The target is a YcgL domain-containing protein from Pseudomonadota.

Target sequence: MLSFIYRCNLKPDMYIYLAEEDNFEPMPKEIFNSLGIVEFSMELEISKKTKLAREDASTVFNNLKEHGFHIQLPSNESLEEIMARIANKKNKASAK

Starting binder: SLPPLTPPEARARLERLVRRMRNELEIAAEPLIEQGDEAMIERIFRQNDRELRELLRRATDPETRERLRALIRLNARLYEILKAQAEANQ

Structure prediction before any mutation:
Amino acid sequence: MLSFIYRCNLKPDMYIYLAEEDNFEPMPKEIFNSLGIVEFSMELEISKKTKLAREDASTVFNNLKEHGFHIQLPSNESLEEIMARIANKKNKASAK
Amino acid sequence: SLPPLTPPEARARLERLVRRMRNELEIAAEPLIEQGDEAMIERIFRQNDRELRELLRRATDPETRERLRALIRLNARLYEILKAQAEANQ
């Protein structure tokens, strides 16, 4: 499916994926109101097989289908939180 | 033309722009190459080039200006690399 990706001036590492261009209505209003100015970044085809560097493509696809949006969180989370996310991916790889 | 930026203002804008370039390269590189989407690759890198050059016109301190010139060259090199890889996948 085609997704529309936006950046935010008040949250520069946060990216918003929309199922419909410029349709932010599915987002919780508290979150949307915290973003400041949103700007279109890119349009990107998303399937469950798409290779994404930081996100699980199936999770992004399912969020777009079910909710109409997906939020990619900022990379400036705490070191422990980032490490916990990386460790979870390593645990998946180890379980093969 | 817009007024010059103080060194702290120019450095802050430079760091924000570097963060955006890194984040959007991370998002876009693999999927756009695989899809062969040269038009979207060009739009992203052309926008980066415009903003880097605008900031270079407003920055006054030599260190920030040197960093901006290096980033303009890196952006052009990354564009050529991604474009060539996307062409190979069409």
């Amino acid at each position: 499916m085609l997704s529309f990706i936006y950046r935010c001036n008040l949250k520069p590492d946060m990216y918003i994926y929309l199922a419909e261009e410029d349709n932010f209505e599915p987002m919780p209003k508290e979150i949307f109101n915290s973003l400041g100015i949103v700007e279109f970044s890119m349009e990107l085809e998303i399937s469950k097989k798409t290779k994404l560097a930081r996100e699980d493509a199936s999770t992004v696809f399912n969020n777009l289908k079910e909710h109409g949006f997906h939020i990619q969180l900022p990379s400036n989370e705490s070191l422990e939180e980032i490490m916990a996310r990386i460790a979870n991916k390593k645990n998946k790889a180890s379980a093969k | 033309s817009l007024p010059p930026l103080t060194p702290p203002e120019a450095r802050a804008r430079l760091e924000r722009l570097v963060r955006r370039m890194r984040n959007e390269l991370e998002i876009a590189a693999e999927p756009l190459i695989e899809q062969g989407d040269e038009a979207m690759i060009e739009r992203i890198f052309r926008q980066n080039d415009r903003e880097l050059r605008e900031l270079l016109r407003r920055a006054t301190d030599p260190e920030t200006r040197e960093r901006l010139r290096a980033l303009i060259r890196l952006n052009a090199r990354l564009y050529e690399i991604l474009k060539a890889q996307a062409e190979a996948n069409q």

Every structure and outcome here is a computational prediction, and none comes from an assay.

Introducing Arg20 to His, Asn23 to His and Gln35 to Glu into the binder is predicted to impair binding severely. In the starting design, all three lie on helix 1: Arg20 sits against the like-charged target Arg7, Asn23 hydrogen-bonds to target Asp13, and Gln35 to the backbone of target Glu45. The variant has no reliable pose, so its new contacts are unknown.

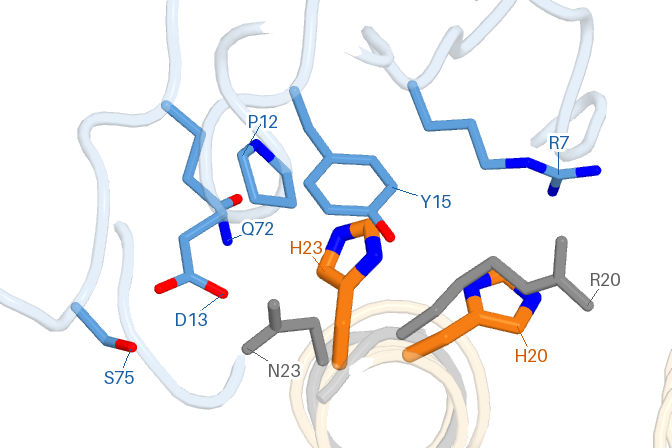
Asn23 to His and Arg20 to His near target Arg7, Asp13 and Tyr15, with old side chains gray, new ones orange and target residues blue. These views use one predicted model apiece and draw its polar contacts as dashes; the text follows the consensus of the predictions, so the two can differ.

In silico, the affinity of a variant with Asn23 to Trp, Glu26 to Gln, Pro31 to Gly and Met40 to Tyr falls far below the running best, still the starting design. No dependable complex emerges. Neutral Gln cannot keep Glu26's salt bridge to target Arg54, and Gly lacks the ring that Pro31 rests on target Leu44, so either could contribute.

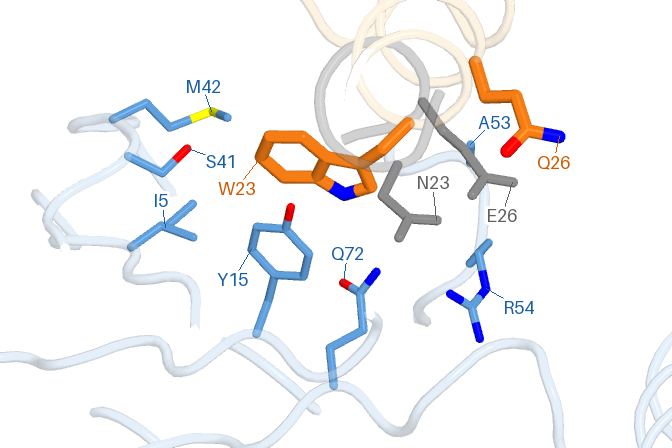
Glu26 to Gln and Asn23 to Trp, with target Tyr15, Met42 and Arg54.

Relative to the running best, Asn23 to Phe, Met40 to Lys, Ile44 to Met and Leu78 to Phe seem to disfavor the modelled complex. The pose shifts, with Phe23 lying across target Ile5, Arg7, Tyr15 and Met42, and Phe78 reaching target Met83 and Ile86. On helix 2, however, positions 40 and 44 both let go of target Met42. The new aromatic contacts apparently do not repay what is lost.

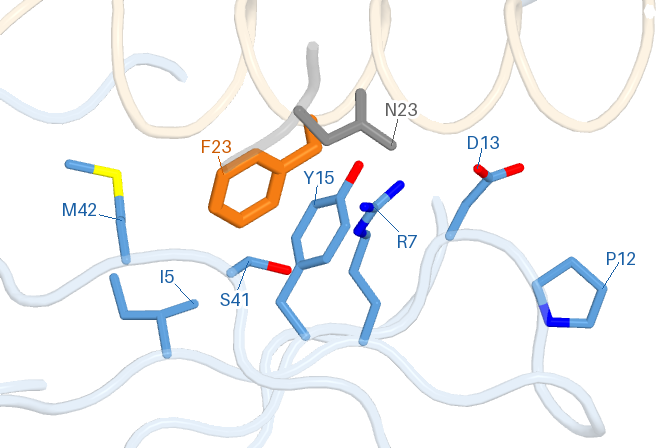
Asn23 to Phe among target Ile5, Arg7, Tyr15 and Met42.

With Glu26 to Tyr, Ile27 to His, Pro31 to Gln and Met40 to Phe, the binder is expected to bind much less tightly. Its placement is too uncertain to read contacts from. The mutations remove the charge facing target Arg54 and put a polar ring where Ile27 nestles against target Tyr15, Met42 and Gln72.

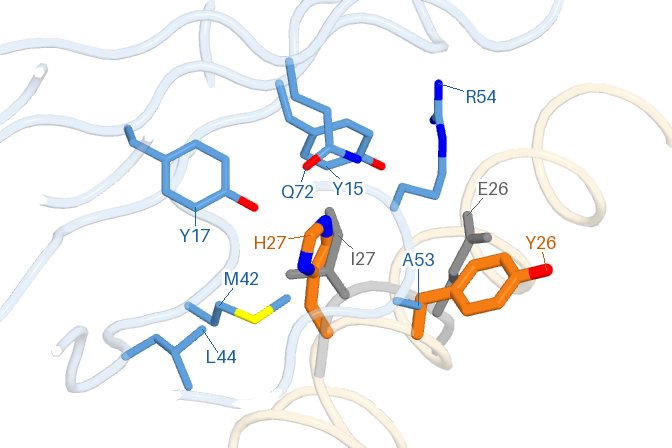
Glu26 to Tyr and Ile27 to His, with target Tyr15, Met42, Arg54 and Gln72.

Glu24 to Arg, Glu26 to Arg and Glu34 to Arg send predicted affinity sharply down. Glu24 and Glu26 form salt bridges with target Arg7 and Arg54, and Glu34 grazes target Lys51. No credible pose remains, plausibly because positive charges now face all three basic residues.

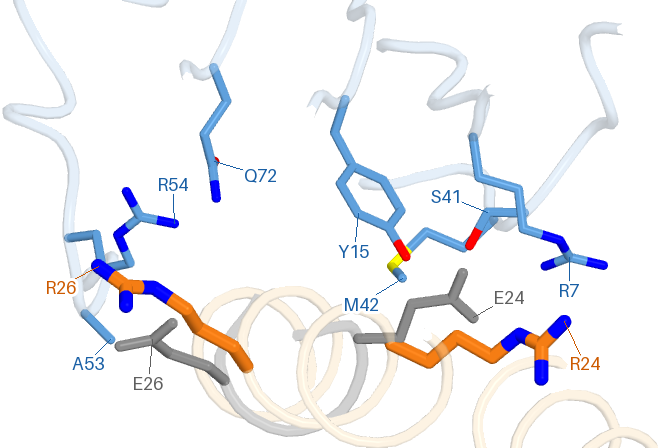
Glu26 to Arg and Glu24 to Arg, with target Arg7, Tyr15 and Arg54.

The prediction for Arg16 to Leu, Ala28 to Ile, Glu34 to Asp and Arg43 to Ile places the variant far below the running best. Leu cannot make Arg16's side-chain hydrogen bond to the backbone of target Asn9, and Ile may crowd target Met42, which small Ala28 touches. Without a trustworthy structure, the cause stays open.

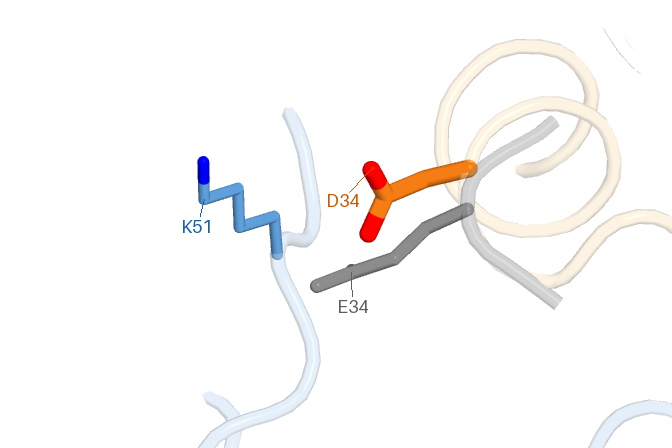
Glu34 to Asp beside target Lys51.

When introduced together, Arg20 to Lys, Glu26 to Met and Leu32 to Trp greatly impair predicted binding. Again the binder finds no convincing position. Lys keeps a positive charge by target Arg7, Met gives up the salt bridge to target Arg54, and Trp may be too bulky for Leu32's place against target Leu44.

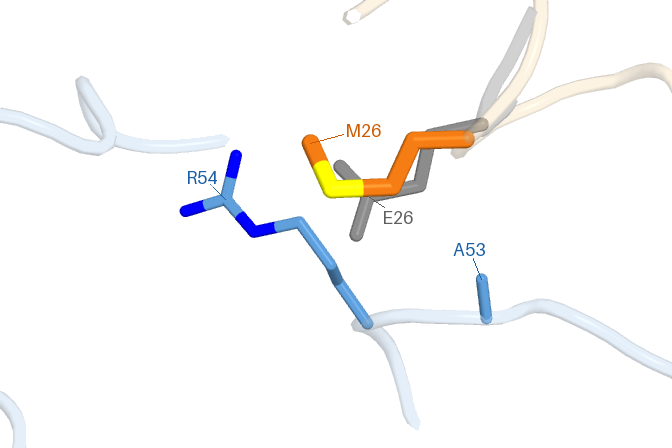
Glu26 to Met beside target Ala53 and Arg54.

In silico, the affinity of a variant with Pro4 to Leu, Arg20 to Phe and Met40 to Gln is on par with the running best. Phe20 removes a like-charge pairing and lies against target Arg7, Cys8 and Pro12. Gln40 gives up target Met42 but hydrogen-bonds to the backbone of target Glu43, while position 4 stays out of contact. Gains and losses may cancel, and the starting design is kept.

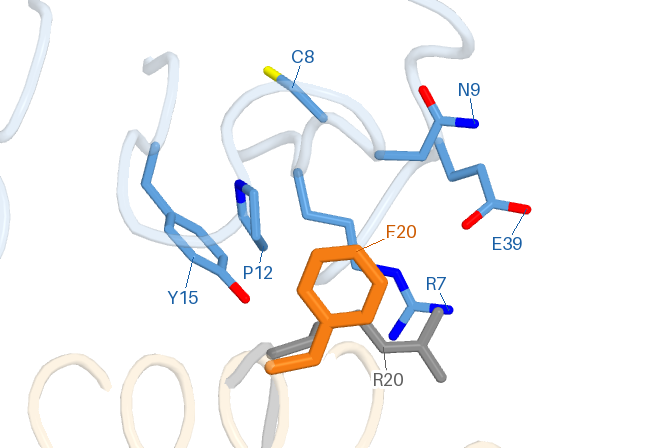
Arg20 to Phe beside target Arg7, Cys8, Pro12 and Tyr15.

Arg22 to Lys and Leu74 to Ala seem to strongly disfavor complex formation in the prediction. Arg22's hydrogen bond to target Ser75 gives way to Lys contacts with target Asp13, Glu77, Leu79 and Ile82, and Ala74 on helix 3 meets target Met83. Elsewhere, binder Glu24 loses its bonds to target Arg7 and Tyr15, which may outweigh these additions.

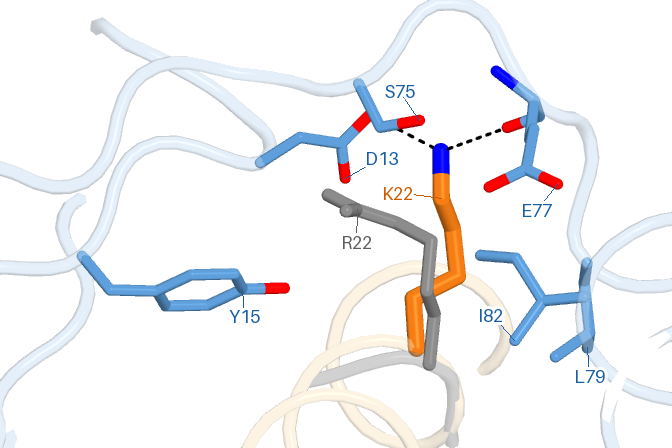
Arg22 to Lys, with target Asp13, Ser75, Glu77 and Leu79.

With Arg19 to Tyr, Glu24 to Asp and Glu34 to Ser, the binder is expected to bind more tightly, and this variant becomes the running best. Tyr19 trades a salt bridge with target Asp13 for packing and a hydrogen bond with target Arg7. The shorter Asp24 keeps target Ser41 and Met42 but loses Arg7 and Tyr15, and Ser34 settles against target Lys51. Binder Arg20 leaves target Arg7, perhaps easing repulsion, although binder Arg22 now approaches it. No single mutation can be credited.

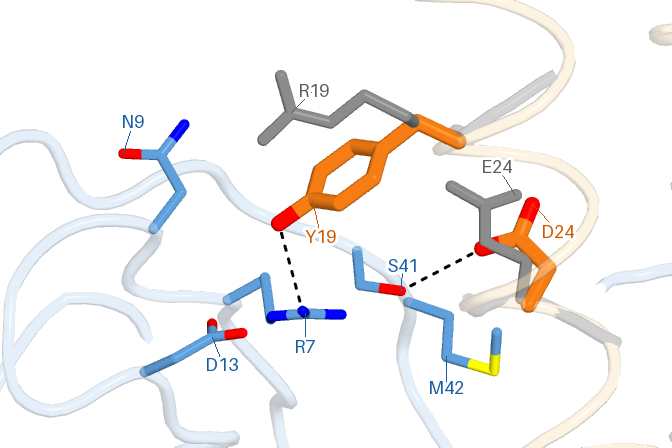
Glu24 to Asp and Arg19 to Tyr, with target Arg7, Asp13, Ser41 and Met42.

Tyr19 to Arg, Arg20 to Trp, Gln47 to Arg and Leu74 to Ala move predicted affinity up, and all four are carried forward. Arg19 restores the salt bridge to target Asp13. Position 20, out of contact in the running best, now spreads an indole over target Arg7, Cys8, Asn9, Pro12 and Tyr15, with a hydrogen bond to the Cys8 backbone. Arg47 reaches from helix 2 to the backbone of target Phe40 and Ser41, despite the nearby charge of target Arg7. Ala74 keeps only target Met83 of Leu's three partners. Its acceptance here hints that Lys22 caused the earlier decline, though the background differs.

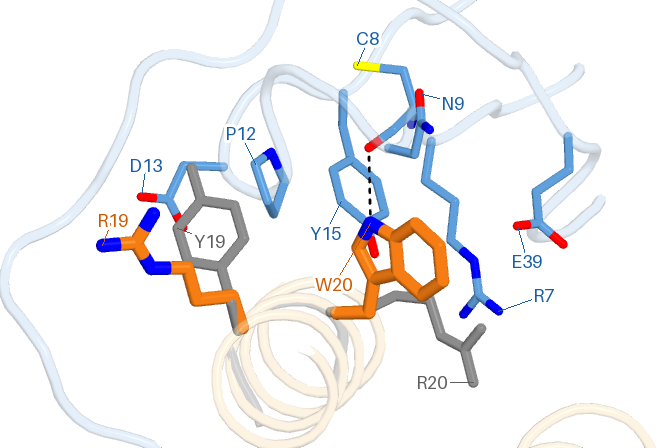
Arg20 to Trp and Tyr19 to Arg, with target Arg7, Cys8, Asn9, Pro12 and Asp13.

Computed binding with Arg16 to Thr and Asn23 to Ser is about level with the running best, which is retained. Thr16 loses target Asn9 and only brushes target Pro12. Ser23 stays against target Tyr15 but drops Asn's hydrogen bond to the target Pro12 backbone. These contacts appear dispensable in this background.

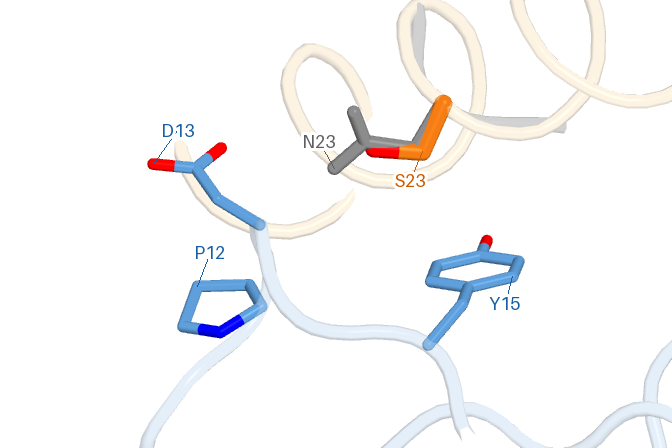
Asn23 to Ser near target Pro12, Asp13 and Tyr15.

Introducing Asn23 to Gly and Lys83 to Leu improves predicted binding, giving a new running best. Gly23 scarcely touches target Tyr15, and position 83 makes no lasting contact before or after. Nearby, binder Trp20 trades packing on target Tyr15 for Glu39, and binder Asp24 gains a backbone hydrogen bond with target Tyr15. Removing a side chain may let helix 1 seat differently, but the contacts do not clearly explain the gain.

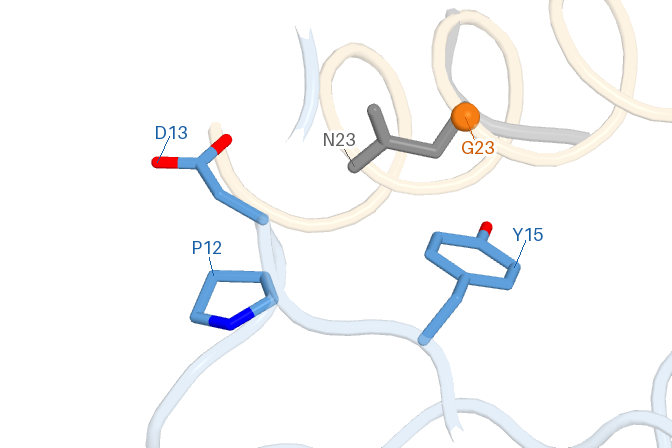
Asn23 to Gly near target Pro12, Asp13 and Tyr15.

In silico, affinity with Glu26 to Thr and Arg47 to Asp declines steeply from the running best, leaving no well-defined complex. Thr cannot reproduce Glu26's salt bridge to target Arg54 and may fall short of target Ser75. Asp47 might seem a better neighbor for target Arg7, but it cannot donate Arg47's hydrogen bonds to the target backbone.

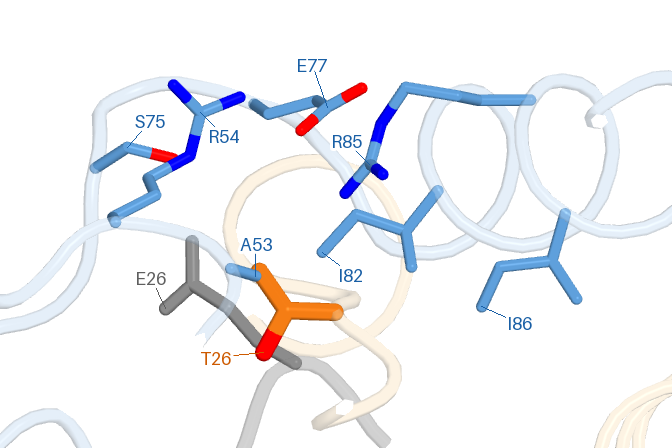
Glu26 to Thr, with target Arg54, Ser75, Glu77 and Ile82.

Relative to the running best, Met21 to Gln, Arg22 to Glu, Glu26 to Asp and Leu78 to Arg are predicted to heavily disfavor the complex. Asp26 preserves the salt bridge to target Arg54 but loses target Ser75 and Ile82. The other three positions disengage, giving up target Ser75, Leu79, Met83 and Ile86. Polar replacements for Met21 and Leu78 probably suit the target's nonpolar helix face poorly, and the salt bridge alone does not rescue the variant.

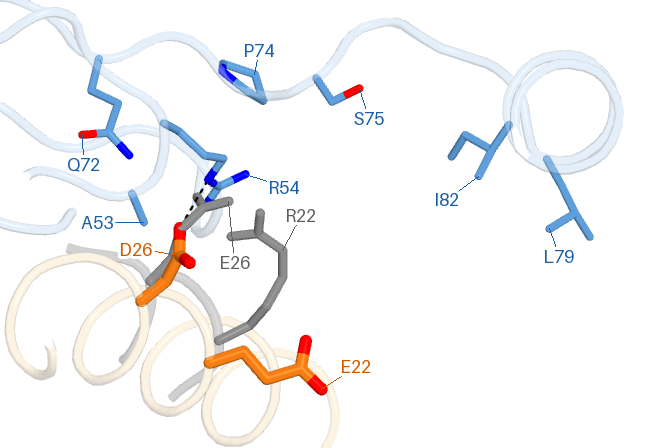
Glu26 to Asp and Arg22 to Glu, with target Arg54, Ser75, Leu79 and Ile82.

With Trp20 to Arg, Gly23 to Asn and Asp24 to Glu, the binder is expected to bind far less tightly. All three restore starting residues, yet the starting contacts do not return. Arg20 loses everything Trp held, and Asn23 now lies against target Arg7 and Tyr15. In the running best Asp24 bonds to target Arg7, Tyr15 and Ser41, whereas Glu24 merely skims target Met42. A residue's value seems to depend on its neighbors.

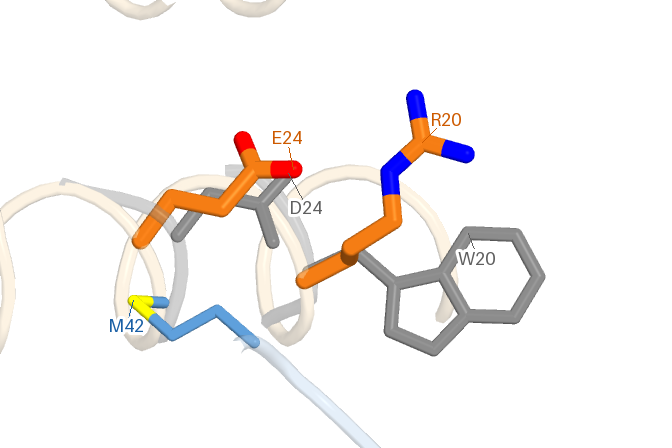
Trp20 to Arg and Asp24 to Glu, with target Met42.

Arg22 to Asp and Ile27 to Tyr push predicted affinity far down. The pose shifts as Asp22 abandons target Ser75 and Leu79 for salt bridges with target Arg54 and Arg85, close to the like-charged target Glu77. Tyr27 gains target Tyr17 but loses target Met42. The new contacts may come at the cost of helix 1's fit.

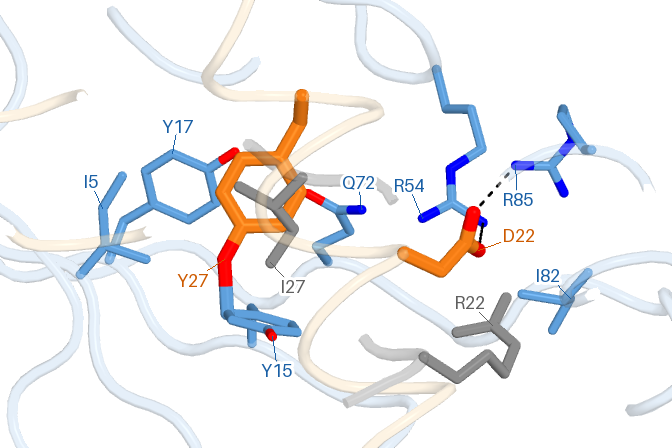
Ile27 to Tyr and Arg22 to Asp, with target Tyr15, Tyr17, Arg54 and Arg85.

The best design overall carries Arg20 to Trp, Asn23 to Gly, Glu24 to Asp, Glu34 to Ser, Gln47 to Arg, Leu74 to Ala and Lys83 to Leu. It is predicted to bind far better than the start, with a confidently modelled interface.

Final binder: SLPPLTPPEARARLERLVRWMRGDLEIAAEPLISQGDEAMIERIFRRNDRELRELLRRATDPETRERLRALIRANARLYEILLAQAEANQ

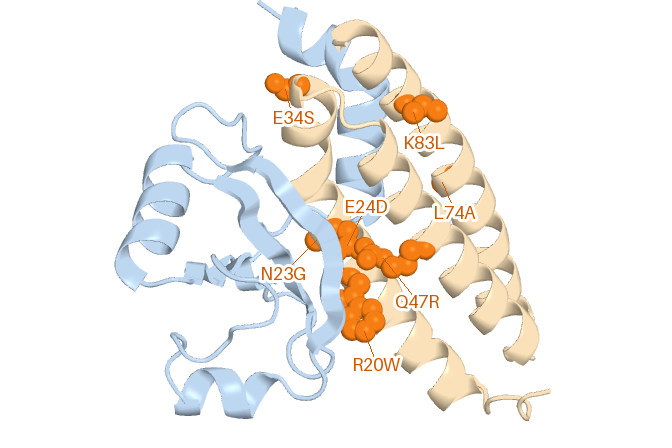
The final complex, with the target pale blue, the binder pale orange and side chains that differ from the start as orange spheres.

The predictions favor an interface carried by binder helix 1, though every variant combines mutations and individual preferences remain inferences. They favor Trp20 over target Arg7 to Pro12, a minimal residue at 23, and Asp24 bonding to target Arg7, Tyr15 and Ser41. Arg19 pairs with target Asp13, Arg22 reaches target Ser75, and Glu26 pairs with target Arg54. From helix 2, Arg47 supplies hydrogen bonds to the target backbone at Phe40 and Ser41.

Nonpolar side chains suit two target surfaces. Binder Ile27, Ala28, Pro31, Leu32, Met40 and Ile44 cover the strands around target Met42 and Leu44, while binder Met21, Leu25, Ala74 and Leu78 meet the target helix from Leu79 to Ile86. The predictions argue against positive charge at 24 or 26, large rings at 23 or 27, and polar residues at 21 or 78. Every variant that replaces Arg22 or Glu26, even with the same charge, is predicted to bind far worse.